Q: What surface of the target does this binder cover? The target is the PTS transporter subunit EIIB from Tetragenococcus halophilus, and the binder is a nanobody.

Target: MAKDYKKLAKDIIEHIGGENNVAQLQYCMTRLRFYLKDESKADTKYLKSLSGIVTVMKASGQYQVVIGSDVGEVYEAIMSVSNINGEPTLNTNNEQNGQKSYLINLLI

Starting binder: QVQLQESGGGLVQAGGSLRLSCAASGSDITDYDVTWYRQAPGKQREWVATMEIDGSLEYASSVEGRFTLSRDNAKNTVYLQMNSLKPEDTAVYYCNLADPYDYYWGQGTQVTVSS

The two are predicted to dock like this:
């Protein structure tokens, strides 16, 4: 189960109401951020029970599916099995499994 | 930083009850969706119940009618009351807090239901 990102991607697409229900998909370090056309078509209870999903929440006009560290692999799987419009979001927030883990020093 | 402490697990006979606690520090628990998960040995983690930020409650079909979420804001704690326990409820129970940017896990508390 954990190694089959295409199966998880298809399950997610089906239960957010199908690929035609997605206006745009972004992702950050831990979560998929769907902009759905009709949030009532999403089966949130099913998605919260799905292996590979930490949780689901709705915020800021987004239907957020929290994956964790594998989010990039799941995003790529979604792109490989659908025609969803995708744009990854570079996020400077310290979002990780649980807590901020260390500081990153940047040189000019 | 936000920290979680689960407690209230233990050994109980089938048909019995337990109350699990998820106590938060470093942030107000009412700012998060609070979710209980469980994992039995050799099985995938299973969603159990969620208290959403707006107070909405959702339960997995396997526990609906037997488990109840509640919150004590003064103690910054969410409870999972587990009644009519069955051997298949045996697992480590984990609390998860999530807002739109971050999420946090507790360490888990063991629940064992003997027949």
């Amino acid at each position: 189960m954990a190694k089959d990102y295409k199966k998880l991607a298809k399950d997610i697409i089906e239960h957010i109401g199908g690929e035609n229900n997605v206006a745009q998909l972004q992702y950050c370090m831990t979560r998929l951020r769907f902009y759905l056309k009709d949030e009532s078509k999403a089966d949130t209870k099913y998605l919260k029970s799905l292996s590979g999903i930490v949780t689901v929440m709705k915020a800021s006009g987004q239907y957020q599916v929290v994956i964790g560290s594998d989010v990039g692999e799941v995003y790529e799987a979604i792109m490989s099995v659908s025609n969803i419009n995708g744009e990854p979001t570079l996020n400077t927030n310290n979002e990780q499994n649980g807590q901020k883990s260390y500081l990153i020093n940047l040189l000019i | 930083q936000v920290q979680l402490q689960e407690s209230g697990g233990g050994l109980v006979q089938a048909g019995g009850s337990l109350r699990l606690s998820c106590a938060a520090s470093g942030s107000d628990i009412t700012d998060y969706d609070v979710t209980w998960y469980r994992q039995a040995p050799g099985k995938q983690r299973e969603w159990v119940a969620t208290m959403e930020i707006d107070g909405s409650l959702e339960y997995a079909s396997s526990v609906e009618g037997r488990f109840t979420l509640s919150r004590d804001n003064a103690k910054n704690t969410v409870y999972l009351q587990m009644n009519s326990l069955k051997p298949e409820d045996t697992a480590v129970y984990y609390c998860n807090l999530a807002d739109p940017y971050d999420y946090y896990w507790g360490q888990g508390t063991q629940v064992t239901v003997s027949s």

A: It covers a helix and the neighbouring strands. With each chain numbered sequentially, the target's helix presents Lys45 and Lys48 to the binder's framework and CDR2. The target's strands offer nonpolar Val54, Met57 and Val66, along with Arg31 and Arg33, largely to CDR3. All structures and outcomes here are computed predictions, not measurements.

Q: Explain what D33Q does to predicted binding.

A: It enhances it. In CDR1, the binder's Asp33 only rests against target Met57. The longer, neutral glutamine keeps that contact and adds hydrogen bonds to target Thr55 and the Val56 backbone, which probably explains the gain. This candidate becomes the current lead.

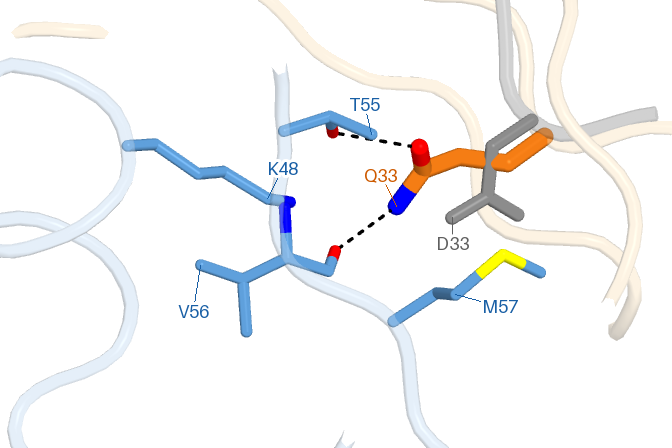
D33Q beside target Lys48, Thr55, Val56 and Met57, with the old side chain gray, the new one orange and target residues blue. These views use one predicted model apiece and draw its polar contacts as dashes; the text follows the consensus of the predictions, so the two can differ.

Q: What's the modelled outcome of T35V?

A: A large reduction in predicted binding. Either side chain at this CDR1 position only grazes target Thr55. Binder Thr50 stops packing against target Lys48, but the contacts hardly explain so large a drop.

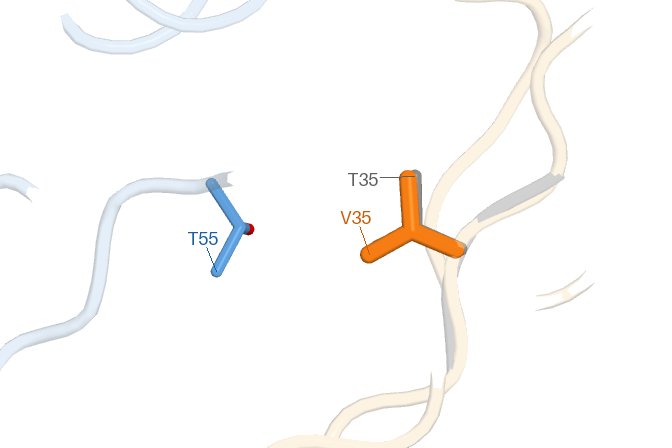
T35V near target Thr55, with the old binder laid onto the new pose.

Q: Is Y103W expected to weaken or strengthen the association?

A: To weaken it greatly. The binder's Tyr103, in CDR3, lies against target Thr30, Val54, Val66 and Gly68. With tryptophan, no reliable pose emerges, so a poor fit of the larger ring is only a guess.

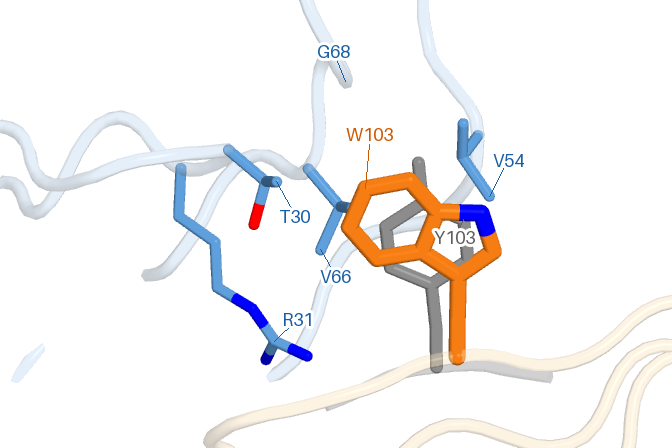
Y103W among target Thr30, Arg31, Val54, Val66 and Gly68.

Q: What does T50W do?

A: It enhances predicted binding. The binder's Thr50, in CDR2, touches and hydrogen-bonds to target Lys48, whereas tryptophan spreads across Thr44, Lys45 and Lys48 of that helix. Binder Trp47 and Thr35 gain hydrogen bonds, while binder Glu52 and Glu58 lose salt bridges to target Lys48. A broad ring against the lysines' hydrocarbon stems seems worth that trade. The current lead is now D33Q/T50W.

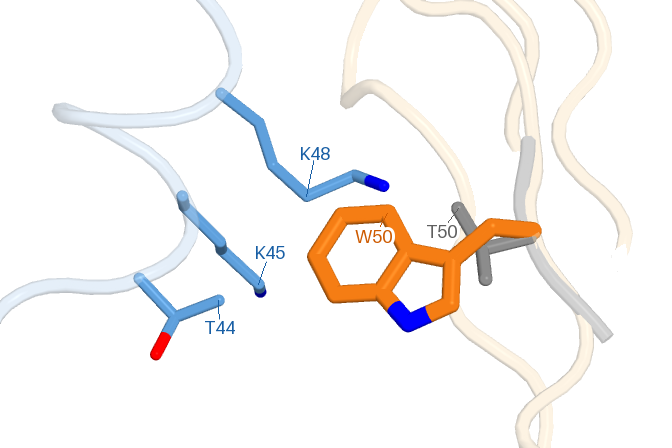
T50W beside target Thr44, Lys45 and Lys48, with the old binder laid onto the new pose.

Q: What's the outcome of D99N?

A: No meaningful shift in computed binding, so the change is not kept. This CDR3 residue hydrogen-bonds to target Arg31 through its own backbone, as does asparagine, suggesting that the charge matters little.

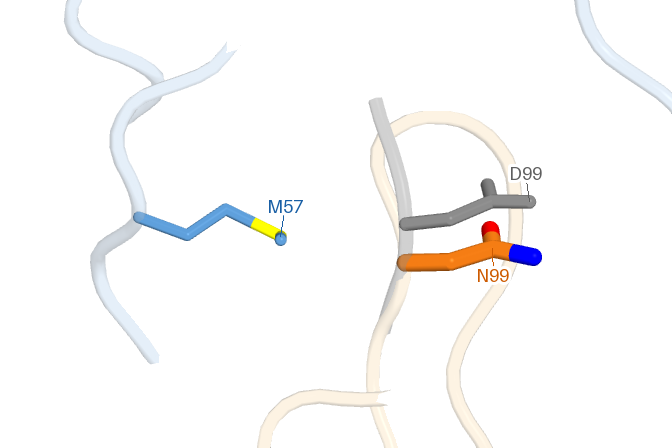
D99N near target Met57.

Q: Does E58G weaken or strengthen the modelled association?

A: It weakens it sharply. The binder's Glu58, in CDR2, forms a salt bridge with target Lys45, and the glycine candidate cannot be placed with confidence. Losing the charge and loosening the backbone could both contribute.

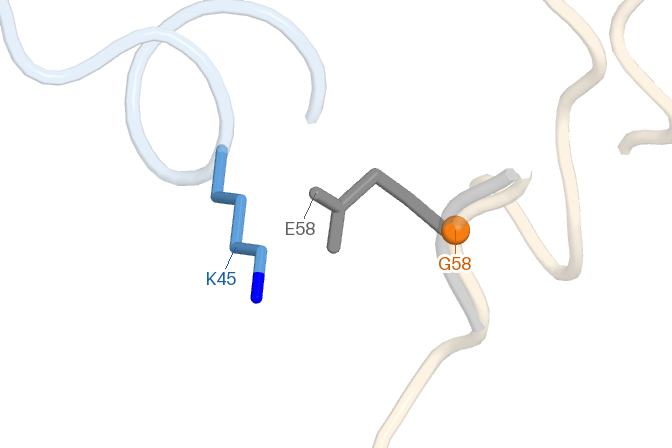
E58G near target Lys45, with the variant laid onto the earlier design's pose.

Q: Explain what W50Q does.

A: It severely impairs predicted binding and leaves the pose uncertain. Glutamine lacks the broad ring that binder Trp50 lays over target Thr44, Lys45 and Lys48. Like threonine, it may cover too little of the helix.

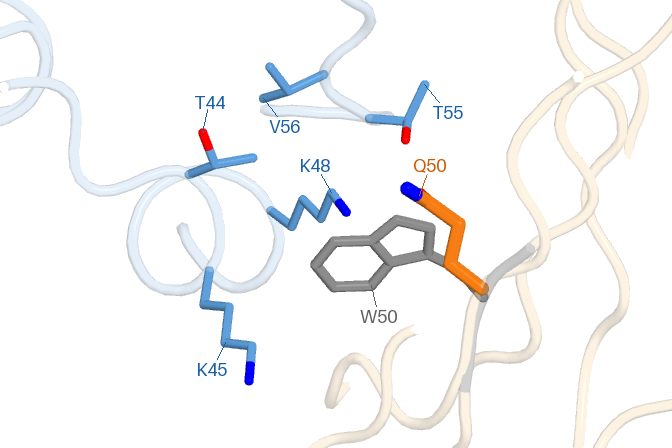
W50Q with target Thr44, Lys45, Lys48, Thr55 and Val56.

Q: What comes of Y103K?

A: A large reduction in expected binding, with no dependable pose. The binder's Tyr103 covers target Thr30, Val54 and Val66, a mostly nonpolar patch that probably suits a flexible, charged lysine poorly.

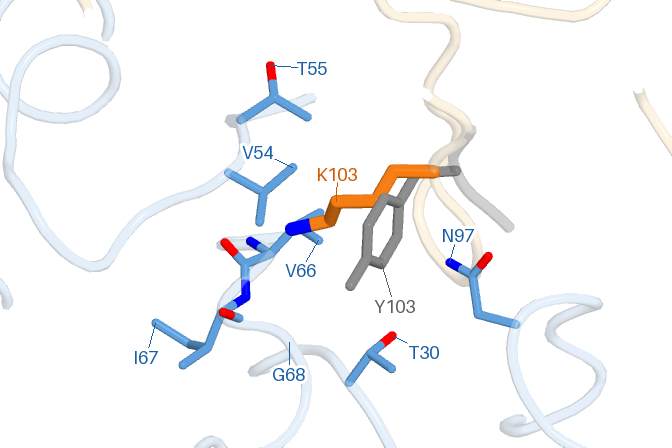
Y103K near target Thr30, Val54 and Val66, with the variant laid onto the earlier design's pose.

Q: Does Y104N weaken or strengthen the predicted association?

A: It weakens it greatly, and the binder's placement becomes uncertain. The binder's Tyr104 has no consistent contact with the target, so contacts do not explain this. Its ring might support the shape of CDR3.

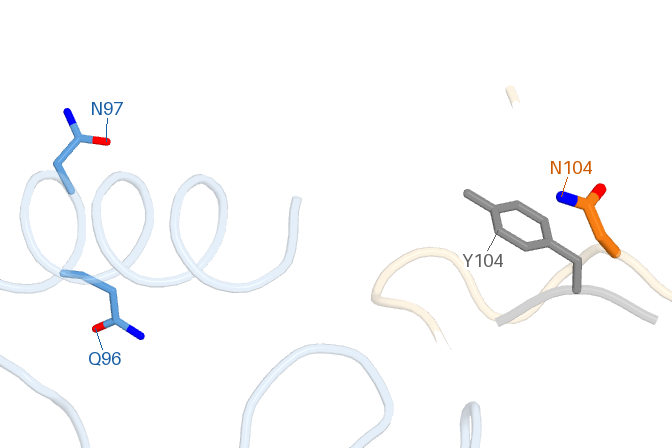
Y104N near target Gln96 and Asn97.

Q: What does E58D do?

A: It impairs modelled binding. Aspartate keeps the salt bridge to target Lys45 and packs against it, but binder Arg45 loses its hydrogen bond to the backbone of target Ile53. Alongside the glycine result, this suggests that both charge and reach matter.

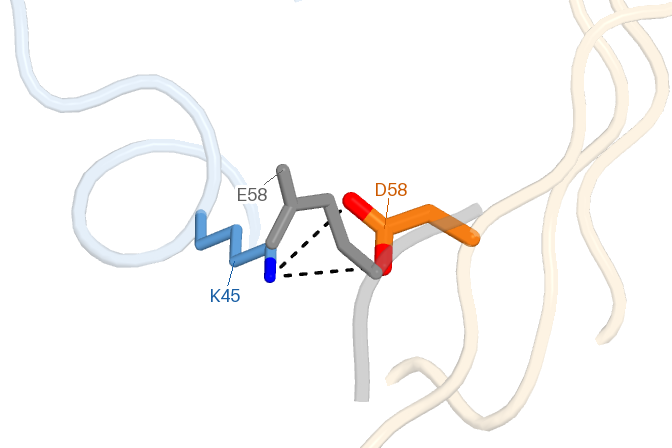
E58D beside target Lys45.

Q: What's the outcome of Y103W now that the binder carries Trp50?

A: Again a large predicted reduction. Tryptophan keeps the tyrosine's contacts with target Thr30, Val54 and Val66 and adds Gly68. However, binder Trp105 comes away from target Val54, and binder Arg45 loses its bond to the target's Ile53 backbone. The extra bulk may displace its neighbours.

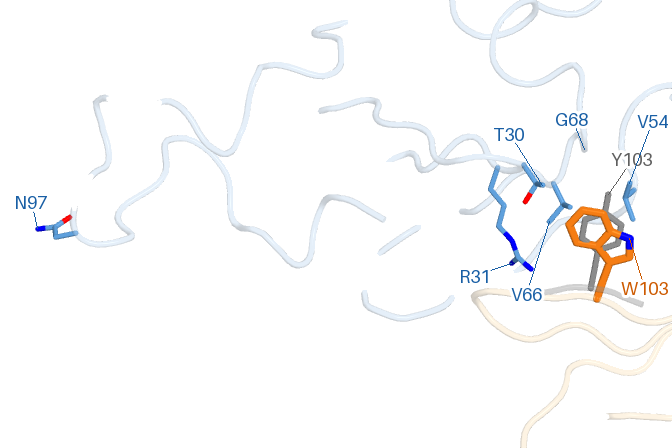
Y103W with target Thr30, Arg31, Val54, Val66, Gly68 and Asn97.

Q: Does Y101I weaken or strengthen the computed association?

A: It does neither, and the current lead stays. In CDR3, the binder's Tyr101 only brushes target Arg31 and Arg33, while isoleucine bonds to Arg31 through its own backbone. Contacts shift elsewhere too, including a new hydrogen bond from binder Gln33 to target Lys48, without a net benefit.

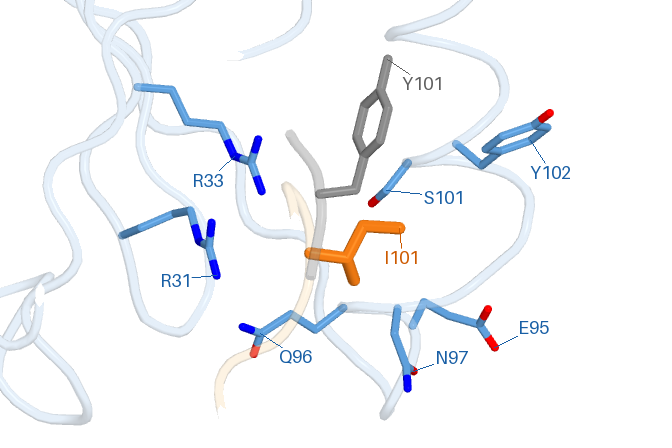
Y101I with nearby target residues, including Arg31 and Arg33.

Q: Explain what T35V does on the D33Q/T50W background.

A: Here it enhances predicted binding. Valine gives up the threonine's hydrogen bond to target Lys48 and only skims that lysine and target Thr55. Instead, binder Gln33 bonds to Lys48, binder Tyr37 bonds to that lysine's backbone, and binder Gln44 packs against target Ser51. Only T50W separates this from the earlier T35V candidate, so the tryptophan appears to make the rearrangement worthwhile. The current lead becomes D33Q/T35V/T50W.

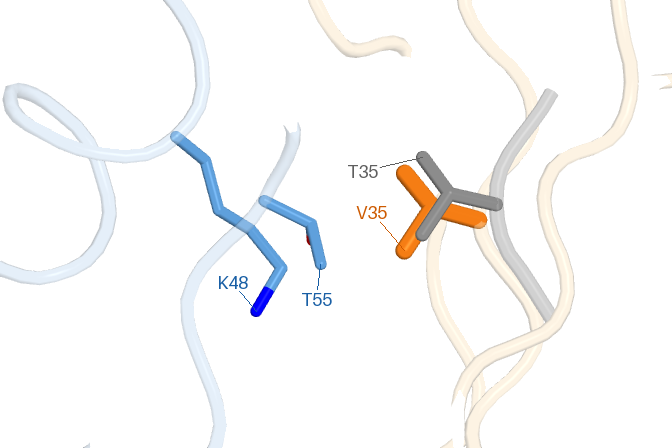
T35V beside target Lys48 and Thr55.

Q: What's the outcome of Q33M?

A: A reduction in expected binding. Methionine rests against target Thr55 and Met57 but loses the glutamine's hydrogen bonds to target Lys48, Thr55 and the Val56 backbone. The two are similar in length, so the amide is probably what counts.

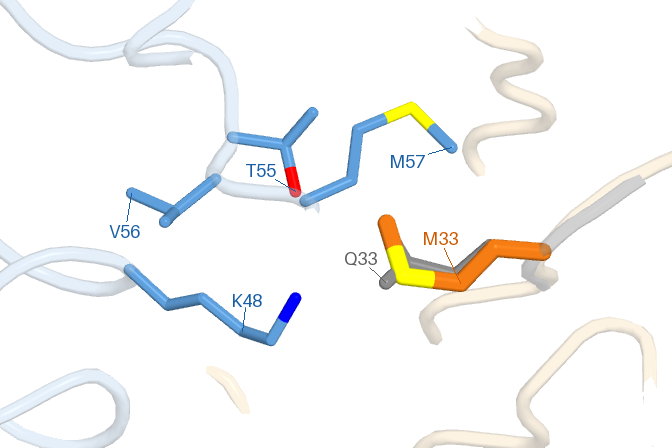
Q33M near target Lys48, Thr55, Val56 and Met57, with the old binder laid onto the new pose.

Q: Is Y103I predicted to weaken or strengthen the association?

A: To weaken it substantially. Where the binder's tyrosine packs against target Thr30, Val54 and Val66, isoleucine makes only glancing contacts. Binder Gln33 and Tyr37 also lose hydrogen bonds to the target's backbone. Being nonpolar is apparently not enough without the ring's reach and flat shape.

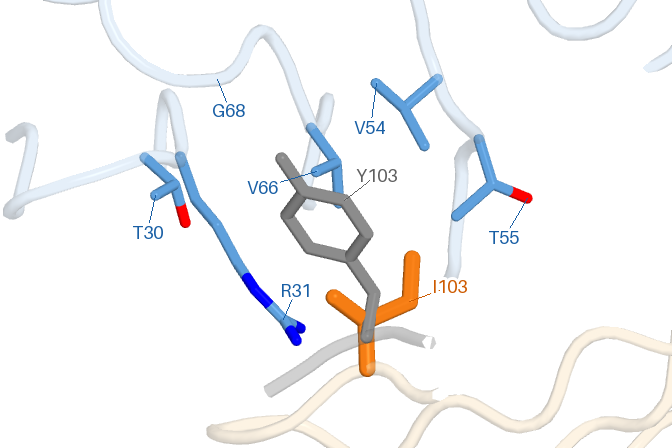
Y103I among target Thr30, Arg31, Val54, Thr55, Val66 and Gly68.

Q: What does P100L do?

A: It greatly impairs computed binding, leaving no trustworthy pose. The binder's Pro100 touches target Ala59, and its backbone hydrogen-bonds to target Arg31 and Arg33. Proline's rigidity may hold CDR3 in the shape those bonds need.

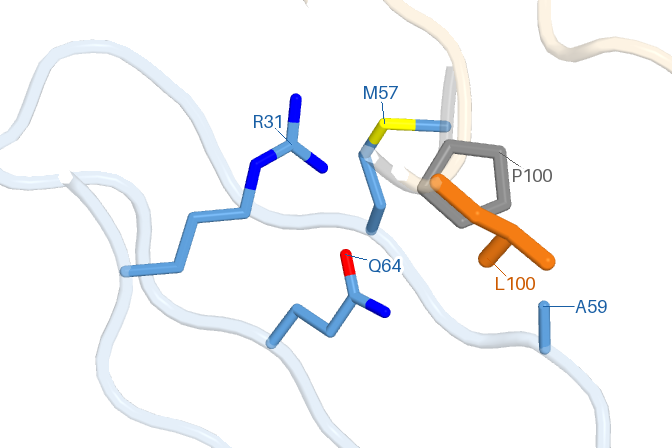
P100L near target Arg31, Met57, Ala59 and Gln64.

Q: What comes of D102Q?

A: A large reduction in predicted binding, although this CDR3 residue keeps its backbone bond to target Arg31. Binder Glu58 gains a salt bridge to target Lys48, but binder Gln33 and Tyr37 lose their hydrogen bonds to that residue, and binder Gln44 loses one to the target's Ser49 backbone. The effect looks indirect, perhaps through loop shape.

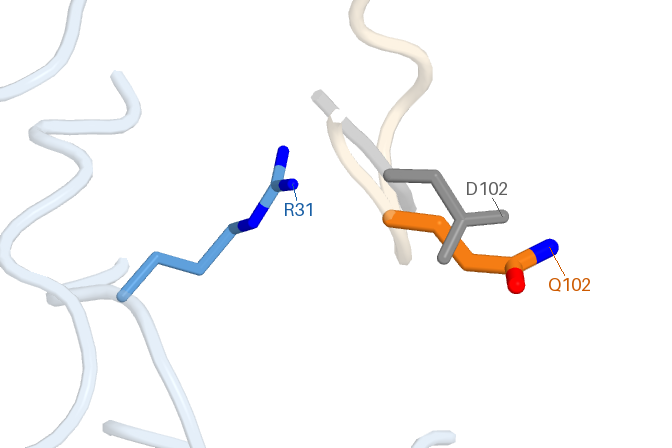
D102Q beside target Arg31.

Q: Which design comes out best overall?

A: D33Q/T35V/T50W, which is predicted to bind far better than the starting design and has a confidently modelled interface.

Final binder: QVQLQESGGGLVQAGGSLRLSCAASGSDITDYQVVWYRQAPGKQREWVAWMEIDGSLEYASSVEGRFTLSRDNAKNTVYLQMNSLKPEDTAVYYCNLADPYDYYWGQGTQVTVSS

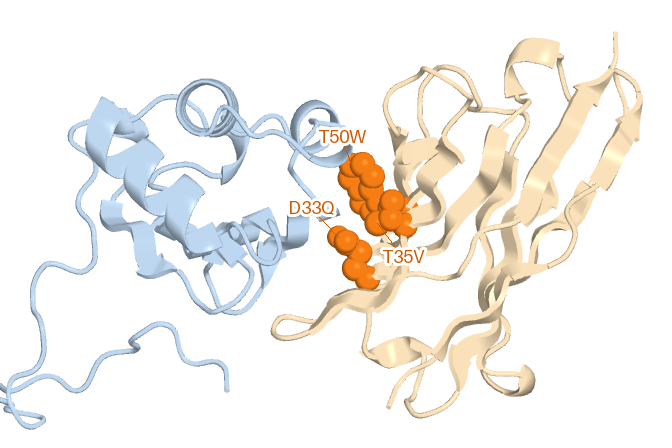
The whole final complex, with the target pale blue, the binder pale orange and the side chains changed by D33Q/T35V/T50W as orange spheres.

Q: So what does this target want from a binder?

A: At the target's helix, the predictions favor a broad aromatic at binder position 50, lying over Lys45 and Lys48, and a glutamate at 58 to reach Lys45. Valine at binder position 35 helps only in the candidate that also has Trp50.

Along the strands, they favor binder Gln33 for its hydrogen bonds and binder Tyr103 on the patch formed by target Thr30, Val54 and Val66. CDR3 holds the target's arginines through its backbone, tolerating D99N and Y101I but preferring to keep Pro100, Asp102 and Tyr104. The binder's framework adds contacts through Tyr37, Gln44, Arg45, Trp47 and Trp105, though no candidate varies them.

The predictions argue against shortening the binder's Glu58, replacing its Gln33 amide with a nonpolar group, trading its Trp50 for a smaller polar residue, or putting a bulkier, charged or branched aliphatic side chain in place of its Tyr103.